Student: The target is a bacterial mannose-6-phosphate isomerase of the cupin superfamily: MKTTKTLFLLFTVIAIGFSACAQEDKRPLMGNSYGIINIEEYVTLLPKSHNGIIKDIRLLDREHAGVRIFRLYDEVPMHYHAKSDAYLYILNGKAEFYVADKGPVVAGRGDLLFWGKGTAHGNGKILEGPLDVLVFDAIARDPSDVIWVDPATQKKFLGN

The starting antibody Fv, numbered sequentially along its heavy (HC) and light (LC) chains, is: VH: QVQLQQWGAGLLKPSETLSLTCAVYGGSLRKYIWSWIRQPPGKGLEWIGEINTFGATIYNPSLKSRVTMSVDTSKNQFSLKVSSVTAADTAVYFCARVVMWHGYADVWGKGTTVTVSS VL: QSVLTQPPSASGTPGQRVSISCSGSSSNIENNQVWWYQQLPGTAPKLLIFDDDERPSGVPDRFSGSKSGTSASLAISGLRSEDEADYYCAAEQIITDTGVFGTGTKVTVL

Here is the predicted structure of the unmutated complex.
Amino acid sequence: MKTTKTLFLLFTVIAIGFSACAQEDKRPLMGNSYGIINIEEYVTLLPKSHNGIIKDIRLLDREHAGVRIFRLYDEVPMHYHAKSDAYLYILNGKAEFYVADKGPVVAGRGDLLFWGKGTAHGNGKILEGPLDVLVFDAIARDPSDVIWVDPATQKKFLGN
Amino acid sequence: QVQLQQWGAGLLKPSETLSLTCAVYGGSLRKYIWSWIRQPPGKGLEWIGEINTFGATIYNPSLKSRVTMSVDTSKNQFSLKVSSVTAADTAVYFCARVVMWHGYADVWGKGTTVTVSS
Amino acid sequence: QSVLTQPPSASGTPGQRVSISCSGSSSNIENNQVWWYQQLPGTAPKLLIFDDDERPSGVPDRFSGSKSGTSASLAISGLRSEDEADYYCAAEQIITDTGVFGTGTKVTVL
């Protein structure tokens, strides 16, 4: 009876919790400095295919932090950011990653990767697709704040 | 069918601030990007910038210092301001809906002619 | 600062095929998607081609897009007088996420 009661109570609490949390499309909680964003709604907007290496959707761009999501479609060469730290939570997929002089390290759904400004990083093979990532940047990342380790890579993407 | 209706002051003096508003009918601001594009007389299209429903922006680097975009979700509207205008800012200004995952504009306003006197 | 370069004009007679080139770089066309817009005289632009070669609903199949390396092309087959318009390619810069338009091509139907 106690084990069955405990299971019943957990089921009841879960059901009540789901009902209370199922209001994504009518969330009024969005102001100048607060709000709720459903990340999965924006993940569904990322294209299945793309003829570049990455597709990025900017969500928030605050003075001290930015929030974006991206999908990777190919390997990303080693690069770093001069001004922003990055915190990457893998939403879907599995891939090889390189950080500083380490790698490949396999990371997938549920893993958090992070690196400070000036730390070189990149990714290798996508082992399970799609590879979707939620990113917090501190400070909010200037899109042009990408410095490629290999000058040939910089010439390829910057056209010089 | 989503439609964009735009308005704002059409005649400005140098150094004034250009201010335009675009209202969205038949759809929501959510899950799209909202953009302003301009076209000087007899010339091509120039992308000004974009804003999402949360207020995150990206601006044309050549205009960034003078451009501010904003969104008002309660009115289903977004706006453009260009400060310190000159004759070079004379153009037809279009608002547009941008498909977020692809980045192309699929719905356009009819345009607002803005003239900056000399 | 024209990042995407198009010929200023192109012409054909009804029924002919007209092609419009768009020359870019590895920072846009080669490594990102290309879009095409049609602008009829006195009107706003209208999306004609997206994602290099896809047509939105309602765009006739005589309009087609293609891409090779740093260049893209719009082809109009079976040219009609109603196709007389300005045509713009567009893309995003892959690093800055900024939109860019081509210089534009005026198509004249002779």

Tutor: All structures and effects on binding here are computed by a model rather than measured.

Student: How does the first design, HC Phe54Tyr, fare?

Tutor: It ranks far lower than the start, which remains the running best. In CDR-H2, Phe54 nestles among the target's Met30, Ile37, Tyr42, Leu59 and Leu60. The tyrosine design cannot be placed reliably, so its contacts are unknown, but this greasy patch may have neither room nor a partner for a hydroxyl.

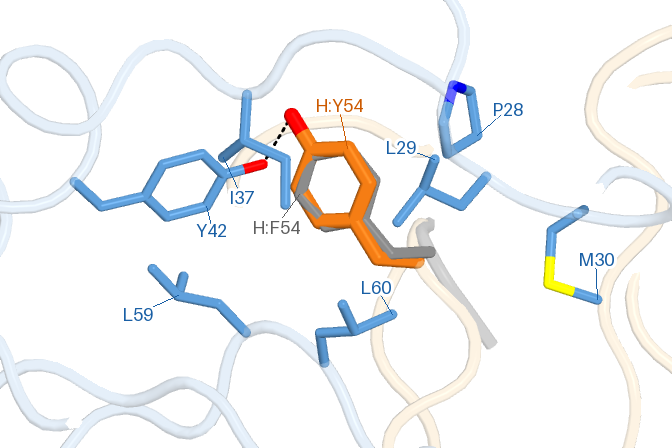
HC Phe54Tyr, with the old side chain gray, the new one orange, and target residues including Met30, Ile37 and Tyr42 blue. The close-ups each come from a single predicted structure, whose polar contacts are dashed; the discussion ignores those that don't recur across predictions.

Student: What about HC Trp101Glu, in CDR-H3?

Tutor: That is a large predicted gain, and it becomes the running best. Tryptophan lies against target Leu45 and Pro47, while glutamate keeps only Leu45. Elsewhere, the HC Met100 backbone gains a hydrogen bond to target Lys55, and LC Gln33 meets target Asn51. Removing the bulky ring may let the loops settle better.

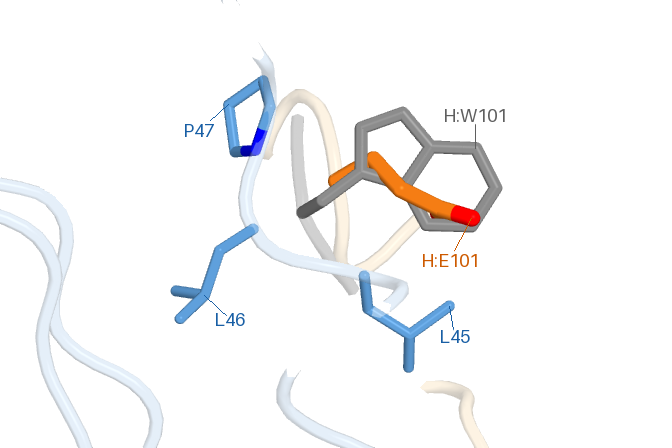
HC Trp101Glu beside target Leu45, Leu46 and Pro47.

Student: With Glu101 carried forward, what does LC Asp51Tyr do?

Tutor: Predicted affinity is about the same, so aspartate stays. This CDR-L2 residue only grazes target Asn51. Tyrosine also brushes target Pro47 and Ser49 without finding a firm seat, and a salt bridge between HC Lys64 and target Asp142 disappears.

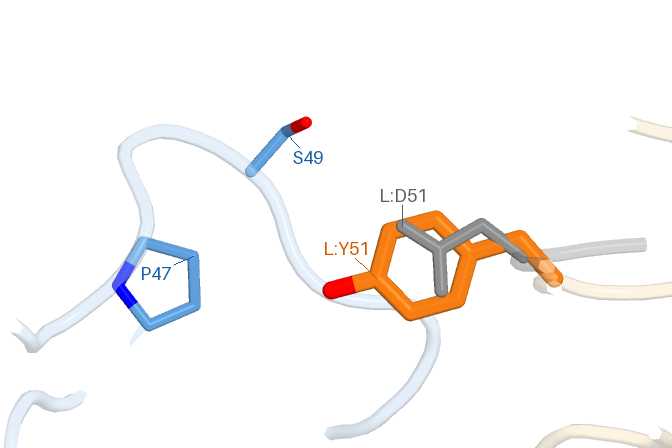
LC Asp51Tyr near target Pro47 and Ser49.

Student: And LC Gln33Tyr, in CDR-L1?

Tutor: It ranks level with the running best and is not kept. Glutamine hydrogen-bonds to target His50 and touches Asn51. Tyrosine gives up His50, while the neighboring LC Asn32 backbone gains a hydrogen bond to target Asn51, which may compensate.

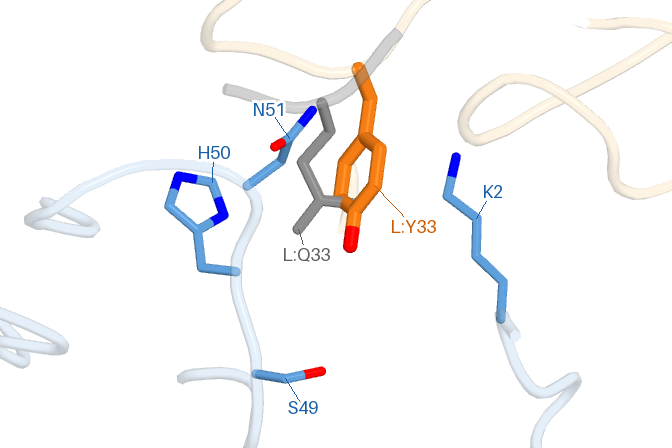
LC Gln33Tyr with target Ser49, His50 and Asn51.

Student: What happens when HC Glu101Arg reverses the charge?

Tutor: The ranking hardly moves, and glutamate remains. Arginine keeps the contact with target Leu45, reaches Pro47 and hydrogen-bonds to the Thr44 backbone. Meanwhile HC Lys64 loses target Asp142, and LC Ser26 loses target Lys156. Since either charge serves, the earlier gain probably comes from removing tryptophan.

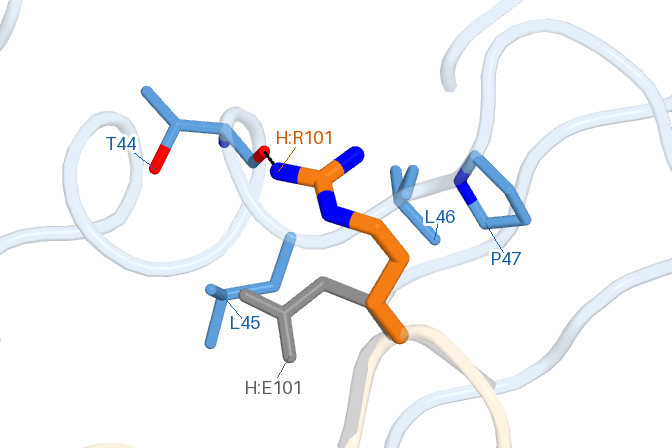
HC Glu101Arg alongside target Thr44, Leu45 and Pro47.

Student: How does LC Asp97Phe, in CDR-L3, compare?

Tutor: Predicted affinity is higher, making this the running best. Aspartate sits close to target Asp56, where like charges repel. Phenylalanine is neutral and rests against both Asp56 and Ile54 of the target. In addition, LC Asn31 meets target Ile53, with a hydrogen bond between their backbones, and HC Ala56 reaches target Arg58. Both relief of repulsion and new packing plausibly contribute.

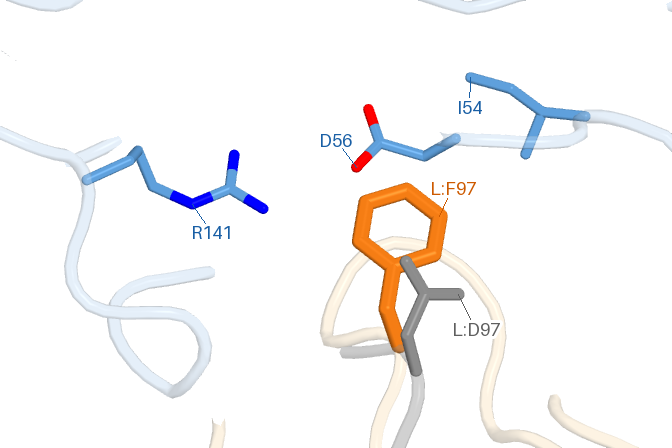
LC Asp97Phe with target Ile54, Asp56 and Arg141.

Student: On top of Glu101 and Phe97, what does LC Asp52Asn give?

Tutor: A predicted loss, so it is dropped. This CDR-L2 aspartate sits against target Asn51 and hydrogen-bonds to it, whereas asparagine makes only glancing contact. The backbone of LC Asp51 loses its bond to that residue too. The two side chains are similar in shape, so the carboxylate is probably the better acceptor for the target's amide.

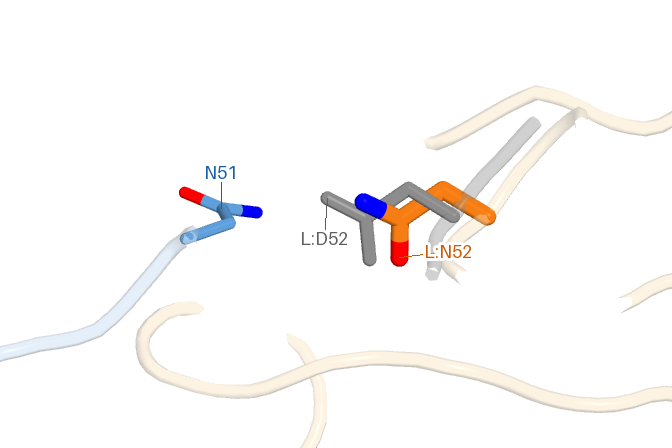
LC Asp52Asn next to target Asn51.

Student: Back in CDR-L3, how does LC Ile95Phe do?

Tutor: It ranks higher and takes over as the running best. Isoleucine contacts target Val76, His79, Val146 and Trp148. Phenylalanine keeps Val76 and Trp148 and trades the others for Ile53, Ile54 and Phe157, while its backbone still hydrogen-bonds to target Arg141. The larger, flat ring seems to fit this hydrophobic, partly aromatic pocket better.

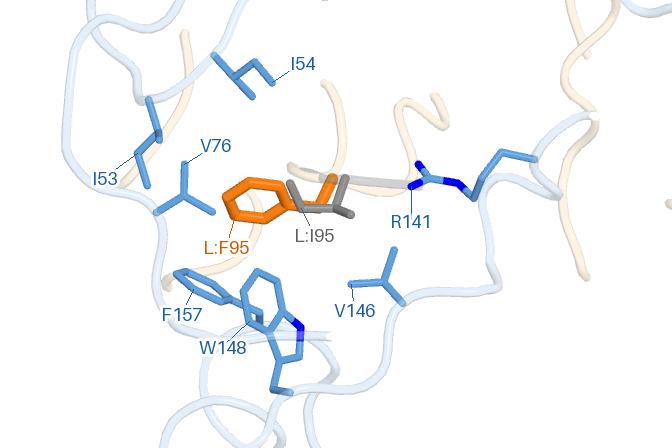
LC Ile95Phe among target Ile53, Ile54, Val76, Trp148 and Phe157.

Student: With Phe95 also in place, what about HC Asn52Asp?

Tutor: Predicted affinity is lower, and asparagine is retained. From CDR-H2, it hydrogen-bonds to the target backbone at Arg58 and Leu59. Aspartate only skims those residues, and HC Ala56 slips away from target Arg58. An amide can donate a hydrogen bond to a backbone carbonyl and a carboxylate cannot, which likely explains the difference.

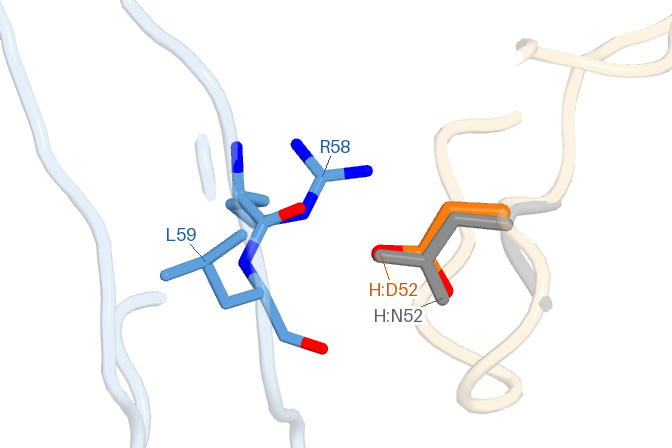
HC Asn52Asp beside target Arg58 and Leu59.

Student: Where does LC Phe95Val rank?

Tutor: Lower than the running best, which keeps phenylalanine. Of the pocket that surrounds the ring, valine reaches only target Trp148, and the backbone hydrogen bond to target Arg141 is gone. Valine is hydrophobic but apparently too short to span the space.

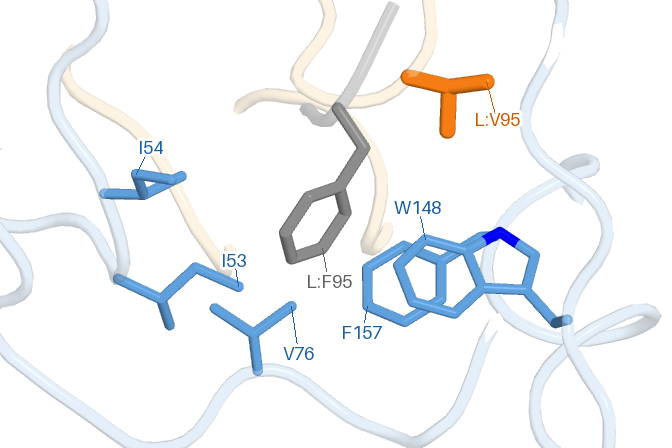
LC Phe95Val with target Ile53, Ile54, Val76, Trp148 and Phe157.

Student: And LC Phe95Arg at the same position?

Tutor: The predicted loss is large, so phenylalanine stays again. The model finds no trustworthy arrangement for this complex, leaving no new contacts to compare. A reasonable inference is that the nonpolar pocket occupied by the ring is a costly place to bury a charge.

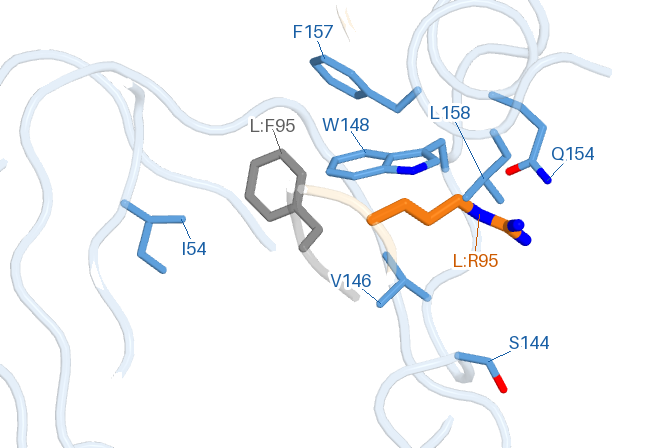
LC Phe95Arg overlaid on the earlier design's pose, near target Ile54, Val146, Trp148 and Phe157.

Student: What does HC Glu101Arg do now that LC Phe95 and Phe97 are present?

Tutor: It again makes no appreciable difference to predicted affinity, and glutamate is kept. As before, arginine adds target Pro47 and a bond to the Thr44 backbone to the Leu45 contact. This time LC Gln33 loses its hydrogen bond to the backbone of target Asn51. Extra contacts at one residue need not improve the whole interface.

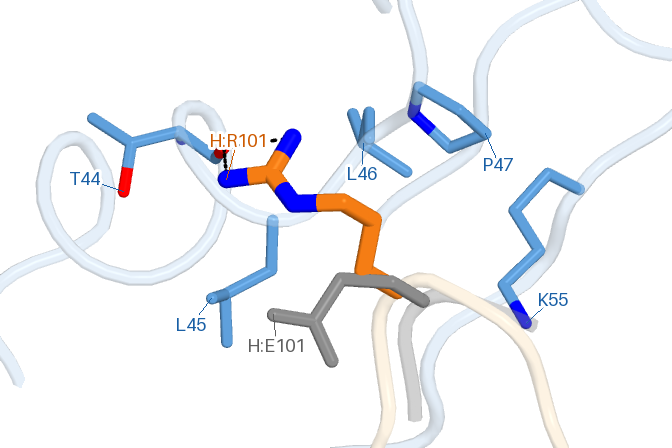
HC Glu101Arg with target Thr44, Leu45, Pro47 and Lys55.

Student: How about HC Lys31Phe, in CDR-H1?

Tutor: The two designs rank about equally, so lysine remains. Both side chains lie against target Glu41, Tyr42 and Leu45, but only lysine forms a salt bridge with Glu41. Either that bridge is worth little, or the ring's packing may make up for it.

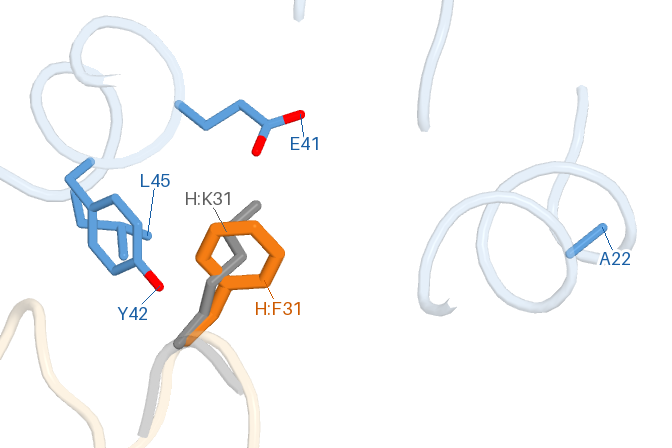
HC Lys31Phe against target Glu41, Tyr42 and Leu45.

Student: What comes of LC Gln33Asp?

Tutor: Neither a predicted gain nor a loss, and glutamine stays. Aspartate still hydrogen-bonds to target His50 and Asn51, and adds a salt bridge with target Lys55. The binder's backbone bond to that lysine shifts from HC Met100 to HC His102, and HC Arg30 meets target Pro28. These contacts look favorable and do not explain the flat result.

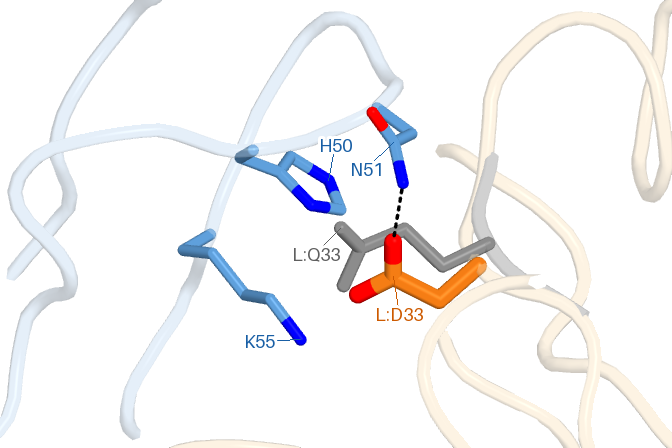
LC Gln33Asp near target His50, Asn51 and Lys55.

Student: What is the effect of LC Ile94Leu, in CDR-L3?

Tutor: Predicted affinity holds steady, leaving the running best as it is. Both isomers touch target Ile53 and Phe157, although HC Ile58 loses contact with target Pro143. Where the side chain branches seems to matter little here.

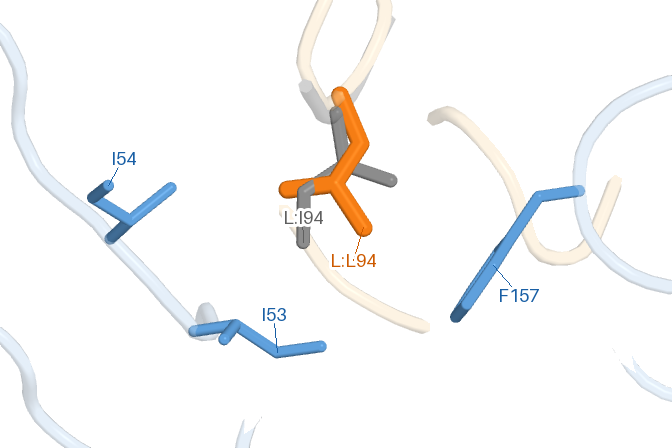
LC Ile94Leu beside target Ile53, Ile54 and Phe157.

Student: And LC Thr96Ser, in the same loop?

Tutor: It is roughly a tie, so threonine is retained. Either residue leans on target Pro143, suggesting that threonine's methyl group is dispensable. LC Phe95 loses touch with target Phe157 at no evident cost.

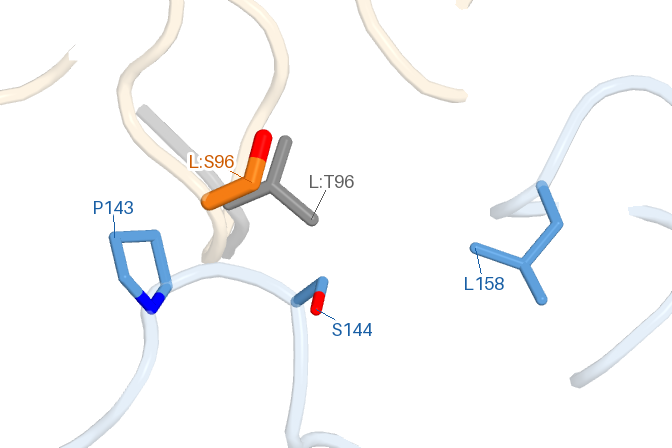
LC Thr96Ser with target Pro143, Ser144 and Leu158.

Student: Which design is best overall?

Tutor: The one combining HC Trp101Glu, LC Asp97Phe and LC Ile95Phe. It ranks far higher than the start, and its interface is predicted with confidence. Its sequence is: VH: QVQLQQWGAGLLKPSETLSLTCAVYGGSLRKYIWSWIRQPPGKGLEWIGEINTFGATIYNPSLKSRVTMSVDTSKNQFSLKVSSVTAADTAVYFCARVVMEHGYADVWGKGTTVTVSS VL: QSVLTQPPSASGTPGQRVSISCSGSSSNIENNQVWWYQQLPGTAPKLLIFDDDERPSGVPDRFSGSKSGTSASLAISGLRSEDEADYYCAAEQIFTFTGVFGTGTKVTVL

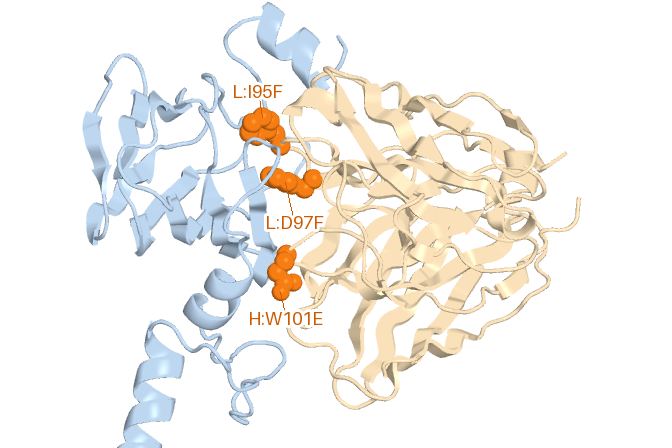
The whole final complex, with the target pale blue, the binder pale orange and the side chains that differ from the start as orange spheres.

Student: So what does this target want from a binder?

Tutor: The predictions favor phenylalanine in two hydrophobic sites: HC 54 against target Met30, Ile37, Tyr42, Leu59 and Leu60, and LC 95 in the pocket around target Ile54, Val76 and Trp148. They also prefer phenylalanine to aspartate at LC 97, beside target Asp56. The polar contacts appear to need the right donor or acceptor, with asparagine at HC 52 for the target backbone at Arg58 and Leu59, and aspartate at LC 52 for target Asn51.

There is more freedom at HC 101, where glutamate and arginine rank alike, and the edits tried at HC 31 and LC 33, 51, 94 and 96 change little. For higher predicted affinity, avoid tryptophan at HC 101, tyrosine at HC 54, a short or charged side chain such as valine or arginine at LC 95, a negative charge facing target Asp56, and exchanging amide and acid at position 52 of either binder chain.